The target was the molybdopterin synthase sulfur carrier subunit from an unclassified Chloroflexota bacterium.

Target sequence: MARLRIPTVLRPLAGGAAVVDVPAGSLGSLREAIRGGYPALAERVYGSDGRVREFVSVFVDGEDARDLGDDRPIGEGSEVVLLPAISGGA

Starting antibody Fv, with heavy (HC) and light (LC) chains each numbered sequentially: VH: QVQLVESGGGSVQPGRSLRLSCEASGFTFSDYIMHWVRQPPGKGLEWVSSINPDGSGTAYADSVKGRFTISRDNARNSLYLQMNSLRLEDTAFYYCAKQLHPHSRGPSDIGYWGQGTLVTVSS VL: QSVLTQPPSASGTPGQRVTISCSGSSSNDGYVFVYWYQQLPGTAPKLLIYRNNKRPSGVPDRFSGSRSGTSASLAISGLRSEDEADYYCAAVDIDPPASLVFGTGTKVTVL

Computed backbone of the complex, before any changes:
């Protein structure tokens, strides 16, 4: 299993969890696992095209998912981090 | 080669204002998150503020919220810090710093630092 | 207020391995990414390690970082006299703002 770390602002969309175990596999299978287990969280993180939305970042072992393809491996013991983007009032 | 040159430091009394500037060269300034970090003389480092590439998003340390304003002018390759209501505790070297990678939305991966400008707040 | 604690000093002789710890607590599962900066006397900080264990181009591989749970470590192998400096860890908290918190600093002395 890999670990998904969730910031406080997103935890209500993951049943209040700070950390969720997710299956090892790939970046693509991670997205589908989140869509299956936490659809509200997935809708906040991913667009309909499967790409990460602009107001959040997804890091796999310190690498930004926007720089990675769906085939990127996610191994046993991998850490996936959700981080809100720097934002401010208009 | 990346260059960051800070200016605008000086000595002021408590309650006064200063505006720091940072002139950037050697990279596409508008692609990068920029930061201010300070260091009181003989002490450690403290993050102050960050601004996203287009200027639409900012973040501040709690110690400066409401008093300091970060801004940028991408046409002039310039970063600014407006410091109002200055306190003795704001005495520090202030560093302009550049995010490591372009087009980042976070985290604050500070990669390059200027040489700093000294702000002294004293009666 | 979050604080990253480092030993105030560390020392070694040329060729030795020196390690510097960085530890802290946060409200939720600690910090997500740890960074290490070298500050030579009278100079601005220089990035050594980002996002726990990644080394930017131009940093020698004798500098390495690791993170385990709420603690992190910088290792300097093959210690050289030019490594005498202050070393700061920094960390990103997972909660907003996604900002850096710096450690207390470690002065490394080469004997």
């Amino acid at each position: 299993m890999a670990r998904l770390r969730i910031p406080t602002v997103l935890r209500p969309l993951a049943g209040g969890a700070a950390v969720v175990d997710v299956p090892a596999g790939s970046l693509g299978s991670l997205r589908e696992a989140i869509r299956g287990g936490y659809p509200a969280l997935a809708e906040r993180v991913y667009g309909s095209d499967g790409r990460v939305r602009e107001f959040v970042s997804v890091f796999v072992d310190g690498e930004d998912a926007r720089d990675l393809g769906d085939d990127r491996p996610i191994g046993e013991g991998s850490e996936v981090v959700l981080l809100p983007a720097i934002s401010g009032g208009a | 080669q990346v260059q960051l040159v800070e200016s605008g430091g000086g000595s002021v009394q408590p309650g006064r204002s200063l505006r720091l500037s940072c002139e950037a060269s050697g990279f596409t300034f508008s692609d990068y998150i920029m930061h201010w970090v300070r260091q009181p003389p003989g002490k450690g480092l403290e993050w102050v503020s960050s601004i996203n590439p287009d200027g639409s998003g900012t973040a501040y340390a709690d110690s400066v919220k409401g008093r300091f304003t970060i801004s940028r002018d991408n046409a002039r390759n310039s970063l600014y810090l407006q410091m109002n209501s200055l306190r003795l505790e704001d005495t520090a070297f202030y560093y302009c710093a550049k995010q490591l990678h372009p087009h980042s939305r976070g985290p604050s991966d500070i990669g390059y630092w200027g040489q700093g400008t000294l702000v002294t707040v004293s009666s | 207020q979050s604080v990253l604690t480092q030993p105030p000093s560390a020392s070694g002789t040329p060729g030795q391995r020196v390690t510097i710890s960085c530890s802290g607590s946060s409200s939720n599962d600690g910090y997500v990414f740890v960074y290490w900066y070298q500050q030579l006397p009278g100079t601005a900080p220089k990035l050594l390690i980002y996002r726990n264990n990644k080394r930017p181009s131009g940093v020698p591989d004798r500098f390495s970082g690791s993170r385990s749970g709420t603690s992190a470590s910088l290792a300097i192998s093959g210690l050289r006299s030019e490594d005498e400096a202050d070393y700061y860890c920094a960390a990103v908290d997972i909660d907003p703002p996604a900002s850096l918190v710096f450690g207390t600093g470690t002065k490394v002395t080469v004997l």

All structures and effects reported here were predicted by modelling and, though plausible, have not been verified by experiment.

## Step 1: HC Q99D

HC Gln99, in CDR-H3, had no stable contact with the target. Predicted affinity increased with aspartate, and this design became the parent, the running best on which further swaps were made. HC Asp99 made no stable contact either, but HC Arg105 gained a hydrogen bond to the backbone of target Val56. The swap may have acted indirectly, by adjusting the loop's conformation.

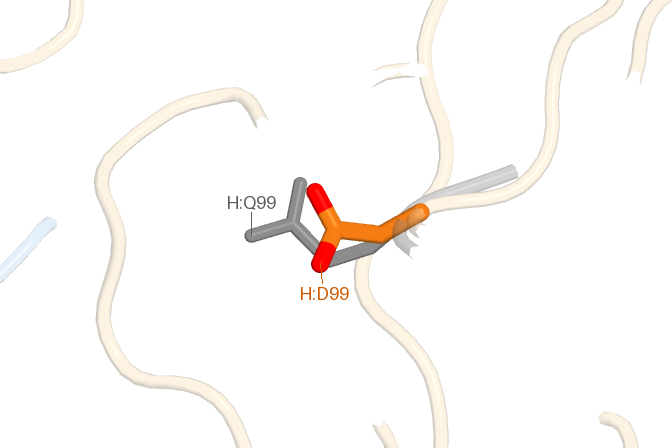
HC Q99D, with no target residue near enough to draw; close-ups show the old side chain in gray, the new in orange and target residues in blue. Each close-up shows one of several predicted models, with close polar atoms joined by dashes; some don't hold up in repeat predictions, and the text doesn't count them.

## Step 2: LC D29M

The backbone of LC Asp29, in CDR-L1, was hydrogen-bonded to target Arg5. Predicted affinity fell sharply with methionine, and the parent was kept. LC Met29 had no lasting contact, and the backbone bond from LC Tyr31 to Arg5 also disappeared. HC Arg105 lost its contacts with target Val56 and Ala85. The aspartate probably helped hold CDR-L1 in position against the positively charged Arg5.

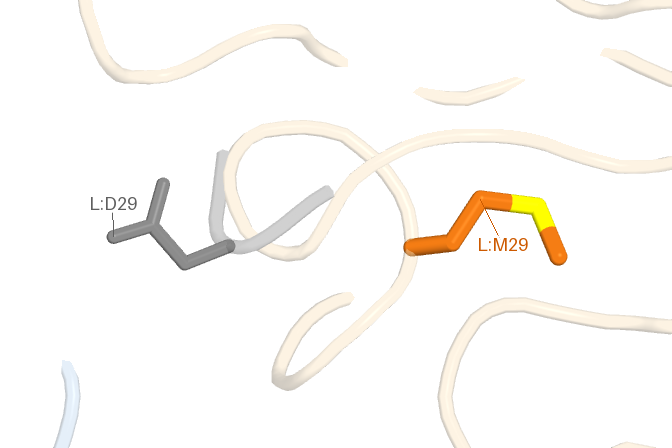
LC D29M, with the old binder laid onto the new pose and no target residue near enough to draw.

## Step 3: LC P96V

LC Pro96 lay in CDR-L3 and did not consistently touch the target. Valine was favored by the calculation and was carried forward. LC Val96 likewise stayed off the target, so the contacts did not explain the gain.

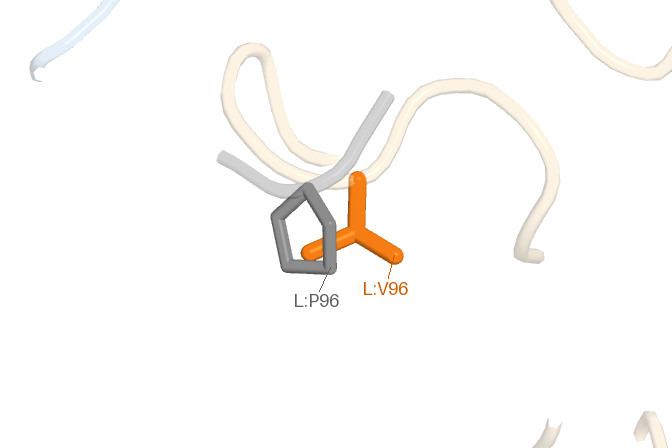
LC P96V, with no target residue in drawing range.

## Step 4: LC R51T

LC Arg51, in CDR-L2, rested against target Phe59 and Gly62 and hydrogen-bonded to the Gly62 backbone. With threonine, predicted affinity decreased, and the swap was dropped. LC Thr51 retained only the packing against Gly62, while LC Lys54 lost touch with that glycine and HC Asn52 with target Ile86. Threonine was likely too short to cover the aromatic ring and reach the backbone as arginine had.

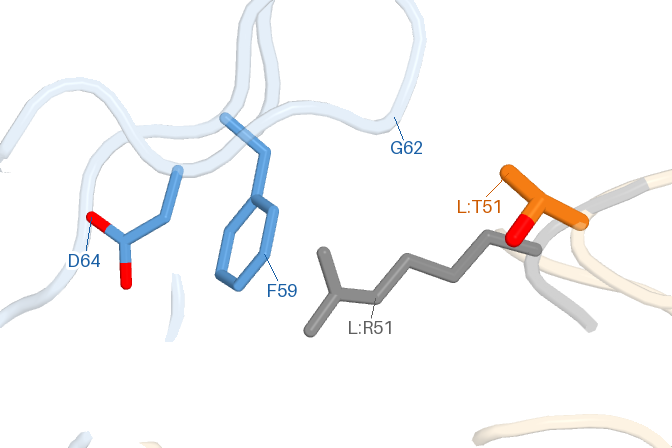
LC R51T beside target Phe59, Gly62 and Asp64.

## Step 5: HC P107K

HC Pro107, in CDR-H3, sat against the hydrophobic target residues Phe59 and Leu83. Lysine was strongly disfavored by the calculation, leaving the parent unchanged. HC Lys107 reached Phe59 but not Leu83. Hydrogen bonds were also lost from HC Asn52, His103 and Arg105 to target Ile86, Arg66 and Arg53, respectively. A flexible, charged residue probably suited this nonpolar patch poorly and no longer braced the loop.

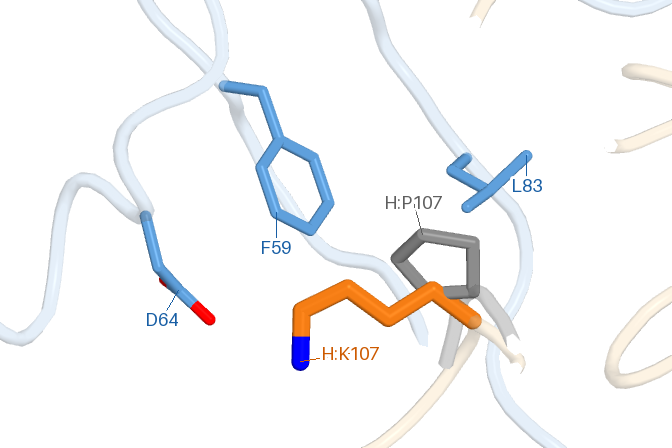
HC P107K with target Phe59, Asp64 and Leu83.

## Step 6: HC I33L and LC Y31F

In the parent, HC Ile33 of CDR-H1 only grazed target Ile86, and LC Tyr31 of CDR-L1 bonded to target Arg5 through its backbone. Predicted affinity rose, and both swaps entered the parent. HC Leu33 packed against Ile86, although HC Asn52 no longer did. LC Phe31 kept the backbone bond, which needed no hydroxyl group. A better hydrophobic fit to Ile86 was a plausible cause, but neither swap was tested alone.

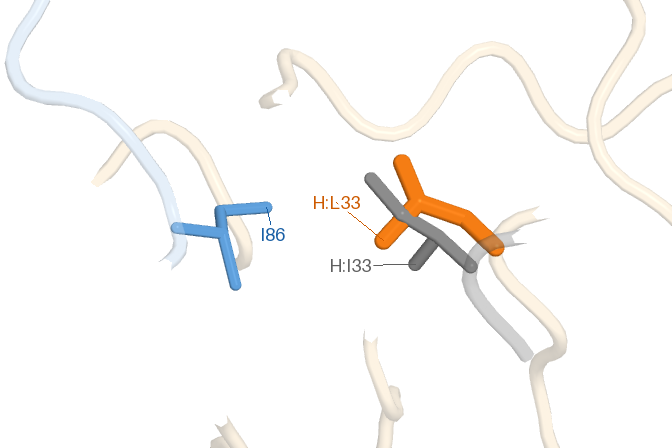
HC I33L next to target Ile86.

## Step 7: HC G57S and HC G106N

HC Gly57, in CDR-H2, lightly brushed target Ser87 and Gly88, as HC Gly106, in CDR-H3, did target Phe59 and Ile86. The calculation disfavored the pair, and neither swap was kept. HC Ser57 made only marginal contact with Ile86, whereas HC Asn106 formed hydrogen bonds to target Ser57 and the backbone of target Pro84. These bonds may not have repaid the cost of crowding the site or of straining a backbone shaped by glycine.

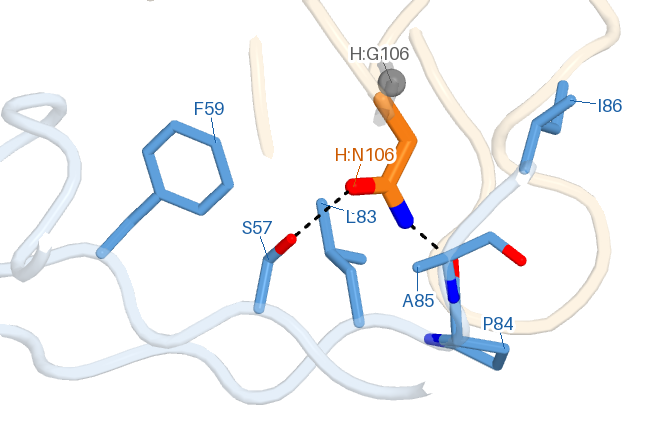
HC G106N among target Ser57, Phe59 and Leu83 through Ile86.

## Step 8: HC S56Y and LC D95Y

HC Ser56, in CDR-H2, scarcely met target Gly88. LC Asp95, in CDR-L3, lay against target Thr8 and hydrogen-bonded to both its side chain and its backbone. The two tyrosines brought a large fall in predicted affinity and were discarded.

HC Tyr56 remained peripheral, and LC Tyr95 kept the Thr8 contacts except for the backbone bond. LC Ile94 came away from target Arg5, Ile6 and Val81, while LC Asp29 gained a hydrogen bond to Thr8 and a salt bridge to target Arg11. The ring at LC position 95 may have displaced CDR-L3, though its effect was not isolated.

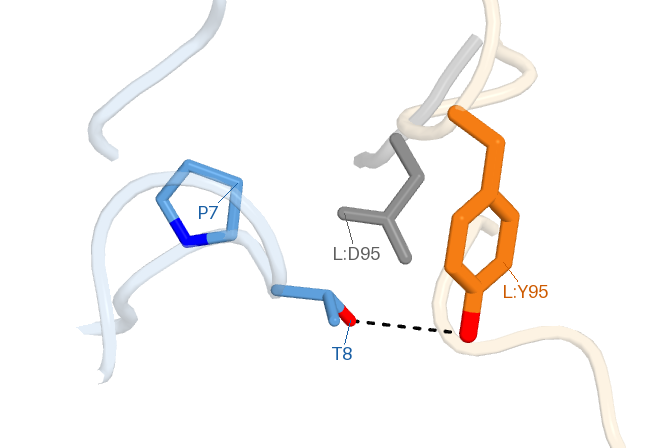
LC D95Y beside target Pro7 and Thr8.

## Step 9: HC G106K

HC Gly106, with its faint contacts to target Phe59 and Ile86, was now swapped alone. Predicted affinity decreased greatly, so the glycine stayed. HC Lys106 packed against Phe59 and formed a salt bridge with target Asp64, and HC Arg105 gained one with target Glu54. However, HC Arg105 lost its bond to target Val56, and HC His103 its bond to target Arg66. Together with step 7, this suggested that the loop needed glycine's small size or backbone freedom more than added polar contacts.

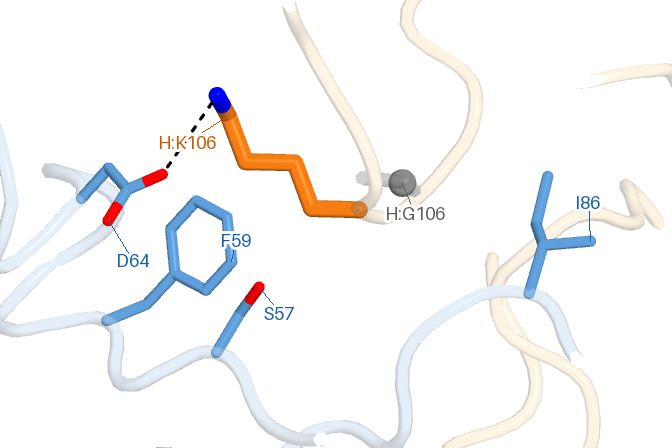
HC G106K with target Ser57, Phe59, Asp64 and Ile86.

## Step 10: HC P107N

Asparagine replaced HC Pro107, which lay on target Phe59 and Leu83. Predicted affinity fell, and proline was retained. Like lysine in step 5, HC Asn107 touched Phe59 but missed Leu83, although the penalty was smaller. Both results pointed to a preference for a compact, rigid, nonpolar residue.

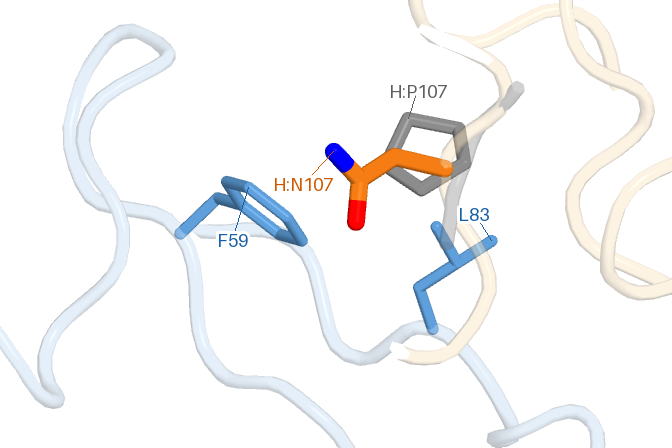
HC P107N against target Phe59 and Leu83.

## Step 11: HC R105L and LC F33Y

HC Arg105 hydrogen-bonded to the backbones of target Arg53 and Val56 and packed along target Glu54, Arg66 and Ala85, despite sharing Arg66's charge. It also made a backbone-to-backbone bond with target Ile86. LC Phe33, in CDR-L1, covered target Phe59, Gly62 and Val81. This combination was disfavored by the calculation and set aside.

HC Leu105 kept only the Ala85 contact and the Ile86 bond, and HC His103 lost its bond to Arg66. LC Tyr33 no longer met Val81. Either the missing hydrogen-bond donors at HC position 105 or the added hydroxyl near a nonpolar surface could have been responsible.

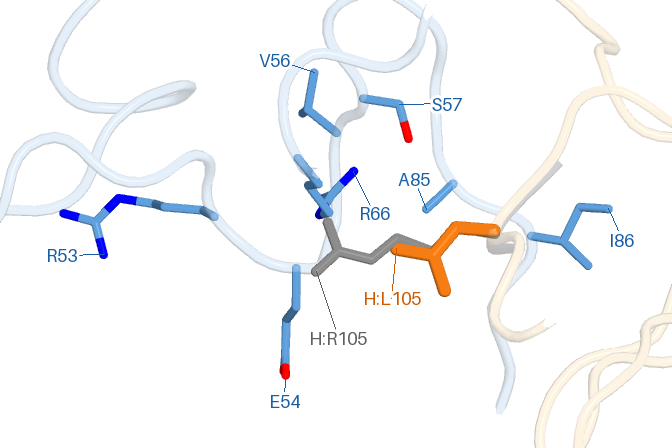
HC R105L with target Arg53, Glu54, Val56, Arg66, Ala85 and Ile86.

## Step 12: HC G57S and LC S99T

HC Gly57 skimmed target Ser87 and Gly88, while LC Ser99, in CDR-L3, had no persistent contact. Predicted affinity was essentially unchanged, and the parent stood. HC Ser57 now packed against Ser87 and hydrogen-bonded to the backbones of target Ile86 and Ser87; LC Thr99 stayed off the target. The apparent tolerance of serine suggested that HC G106N had been the costlier swap in step 7.

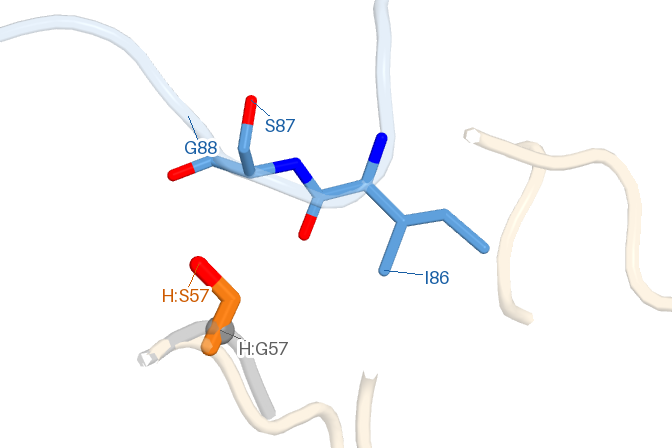
HC G57S beside target Ile86, Ser87 and Gly88.

## Step 13: LC F33L

The ring of LC Phe33 spanned target Phe59, Gly62 and Val81. Leucine caused a steep decrease in predicted affinity and was not adopted. LC Leu33 touched only Phe59. LC Lys54 also lost its bond to the backbone of target Asp61, and LC Pro97 its packing against target Leu83. Hydrophobicity alone seemed insufficient here, probably because only a broad, flat ring could cover the patch.

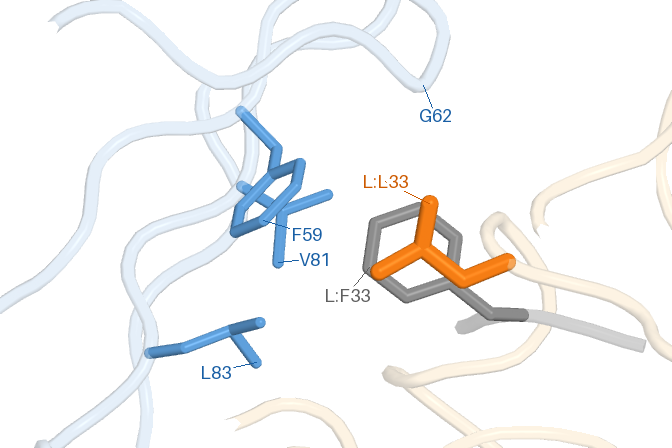
LC F33L with target Phe59, Gly62, Val81 and Leu83.

## Step 14: HC R105E

HC Arg105, bonded to the backbones of target Arg53 and Val56 and lying close to target Arg66, was given the opposite charge. Predicted affinity fell, and arginine remained. HC Glu105 preserved only the backbone bond with target Ile86 and formed no salt bridge with Arg66, to which HC His103 again lost its bond. As with leucine, losing arginine's reach and hydrogen-bond donors apparently outweighed any relief of repulsion.

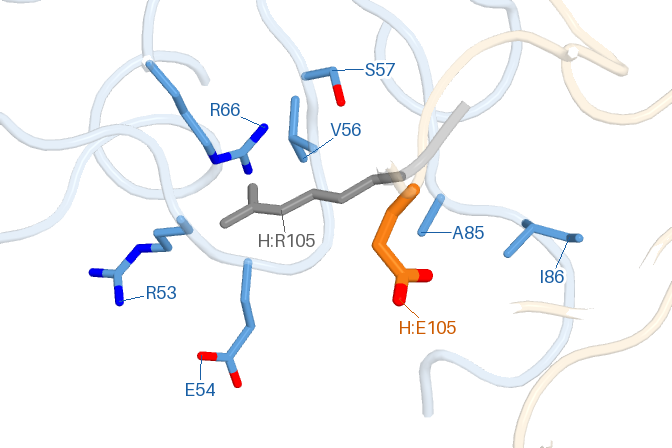
HC R105E with target Arg53, Glu54, Val56, Arg66, Ala85 and Ile86.

## Step 15: LC I94W and LC D95H

LC Ile94, in CDR-L3, nestled among target Arg5, Ile6, Pro7, Val81 and Leu83, and its neighbor LC Asp95 hydrogen-bonded to target Thr8. The calculation disfavored the double swap, which was not carried forward. LC Trp94 lost Val81, and LC His95 touched Thr8 without hydrogen bonding. As in step 8, LC Asp29 gained a salt bridge to target Arg11, which evidently did not compensate. Either swap could have contributed.

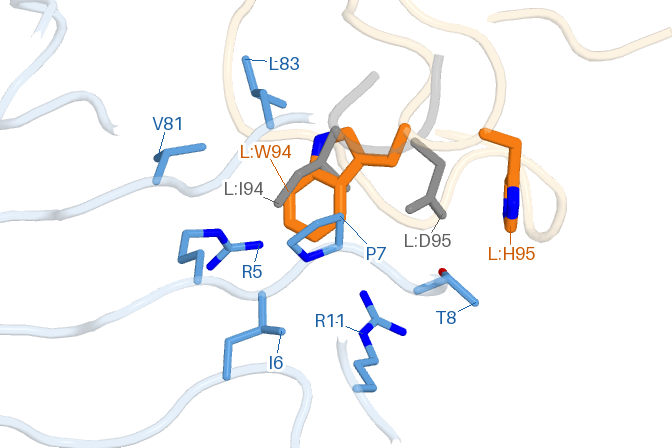
LC I94W and LC D95H with target Arg5 through Thr8, Arg11, Val81 and Leu83.

## Step 16: LC I94F

Phenylalanine was placed at LC Ile94, which contacted target Arg5, Ile6, Pro7, Val81 and Leu83. Predicted affinity decreased, and the parent was kept. LC Phe94 touched the same residues, and only the bond from LC Lys54 to target Asp61 was lost. The local contacts did not explain the result, but both aromatic replacements may have been too bulky for the site.

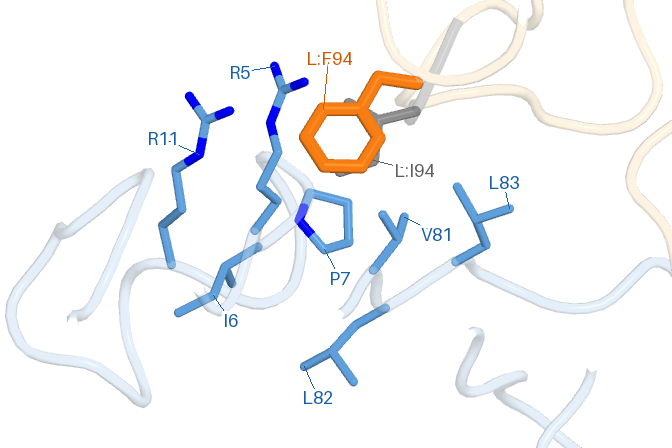
LC I94F among target Arg5, Ile6, Pro7, Val81 and Leu83.

## The best design and the target's preferences

The best design came from step 6 and carried HC Q99D, HC I33L, LC Y31F and LC P96V. Its predicted affinity was far above that of the starting antibody, and its interface was modelled with confidence.

Best design: VH: QVQLVESGGGSVQPGRSLRLSCEASGFTFSDYLMHWVRQPPGKGLEWVSSINPDGSGTAYADSVKGRFTISRDNARNSLYLQMNSLRLEDTAFYYCAKDLHPHSRGPSDIGYWGQGTLVTVSS VL: QSVLTQPPSASGTPGQRVTISCSGSSSNDGFVFVYWYQQLPGTAPKLLIYRNNKRPSGVPDRFSGSRSGTSASLAISGLRSEDEADYYCAAVDIDVPASLVFGTGTKVTVL

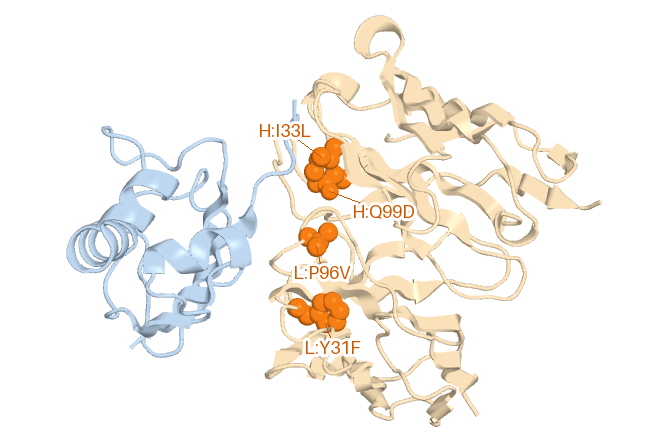
The whole final complex, with the target in pale blue, the binder in pale orange and side chains that differ from the start as orange spheres.

The predictions favored closely fitted nonpolar side chains over target Phe59, Val81 and Leu83: a rigid proline at HC 107, a phenyl ring at LC 33 and a branched aliphatic residue at LC 94. Leucine at HC 33 covered target Ile86, although it was tested only alongside LC Y31F.

Around this patch, the model favored long hydrogen-bond donors that reached the target's backbone, namely HC Arg105 at target Arg53 and Val56 and LC Arg51 at target Gly62. It also preferred LC Asp29, probably for shaping CDR-L1 near target Arg5, and, on less direct evidence, LC Asp95 at target Thr8.

The calculation disfavored side chains at HC Gly106, polar replacements for HC Pro107, aromatic bulk at LC 94, and shortening either arginine. New salt bridges did not offset the loss of existing contacts. Gains came instead from a conservative pair of swaps and from HC Asp99 and LC Val96, loop residues that had no stable contact with the target.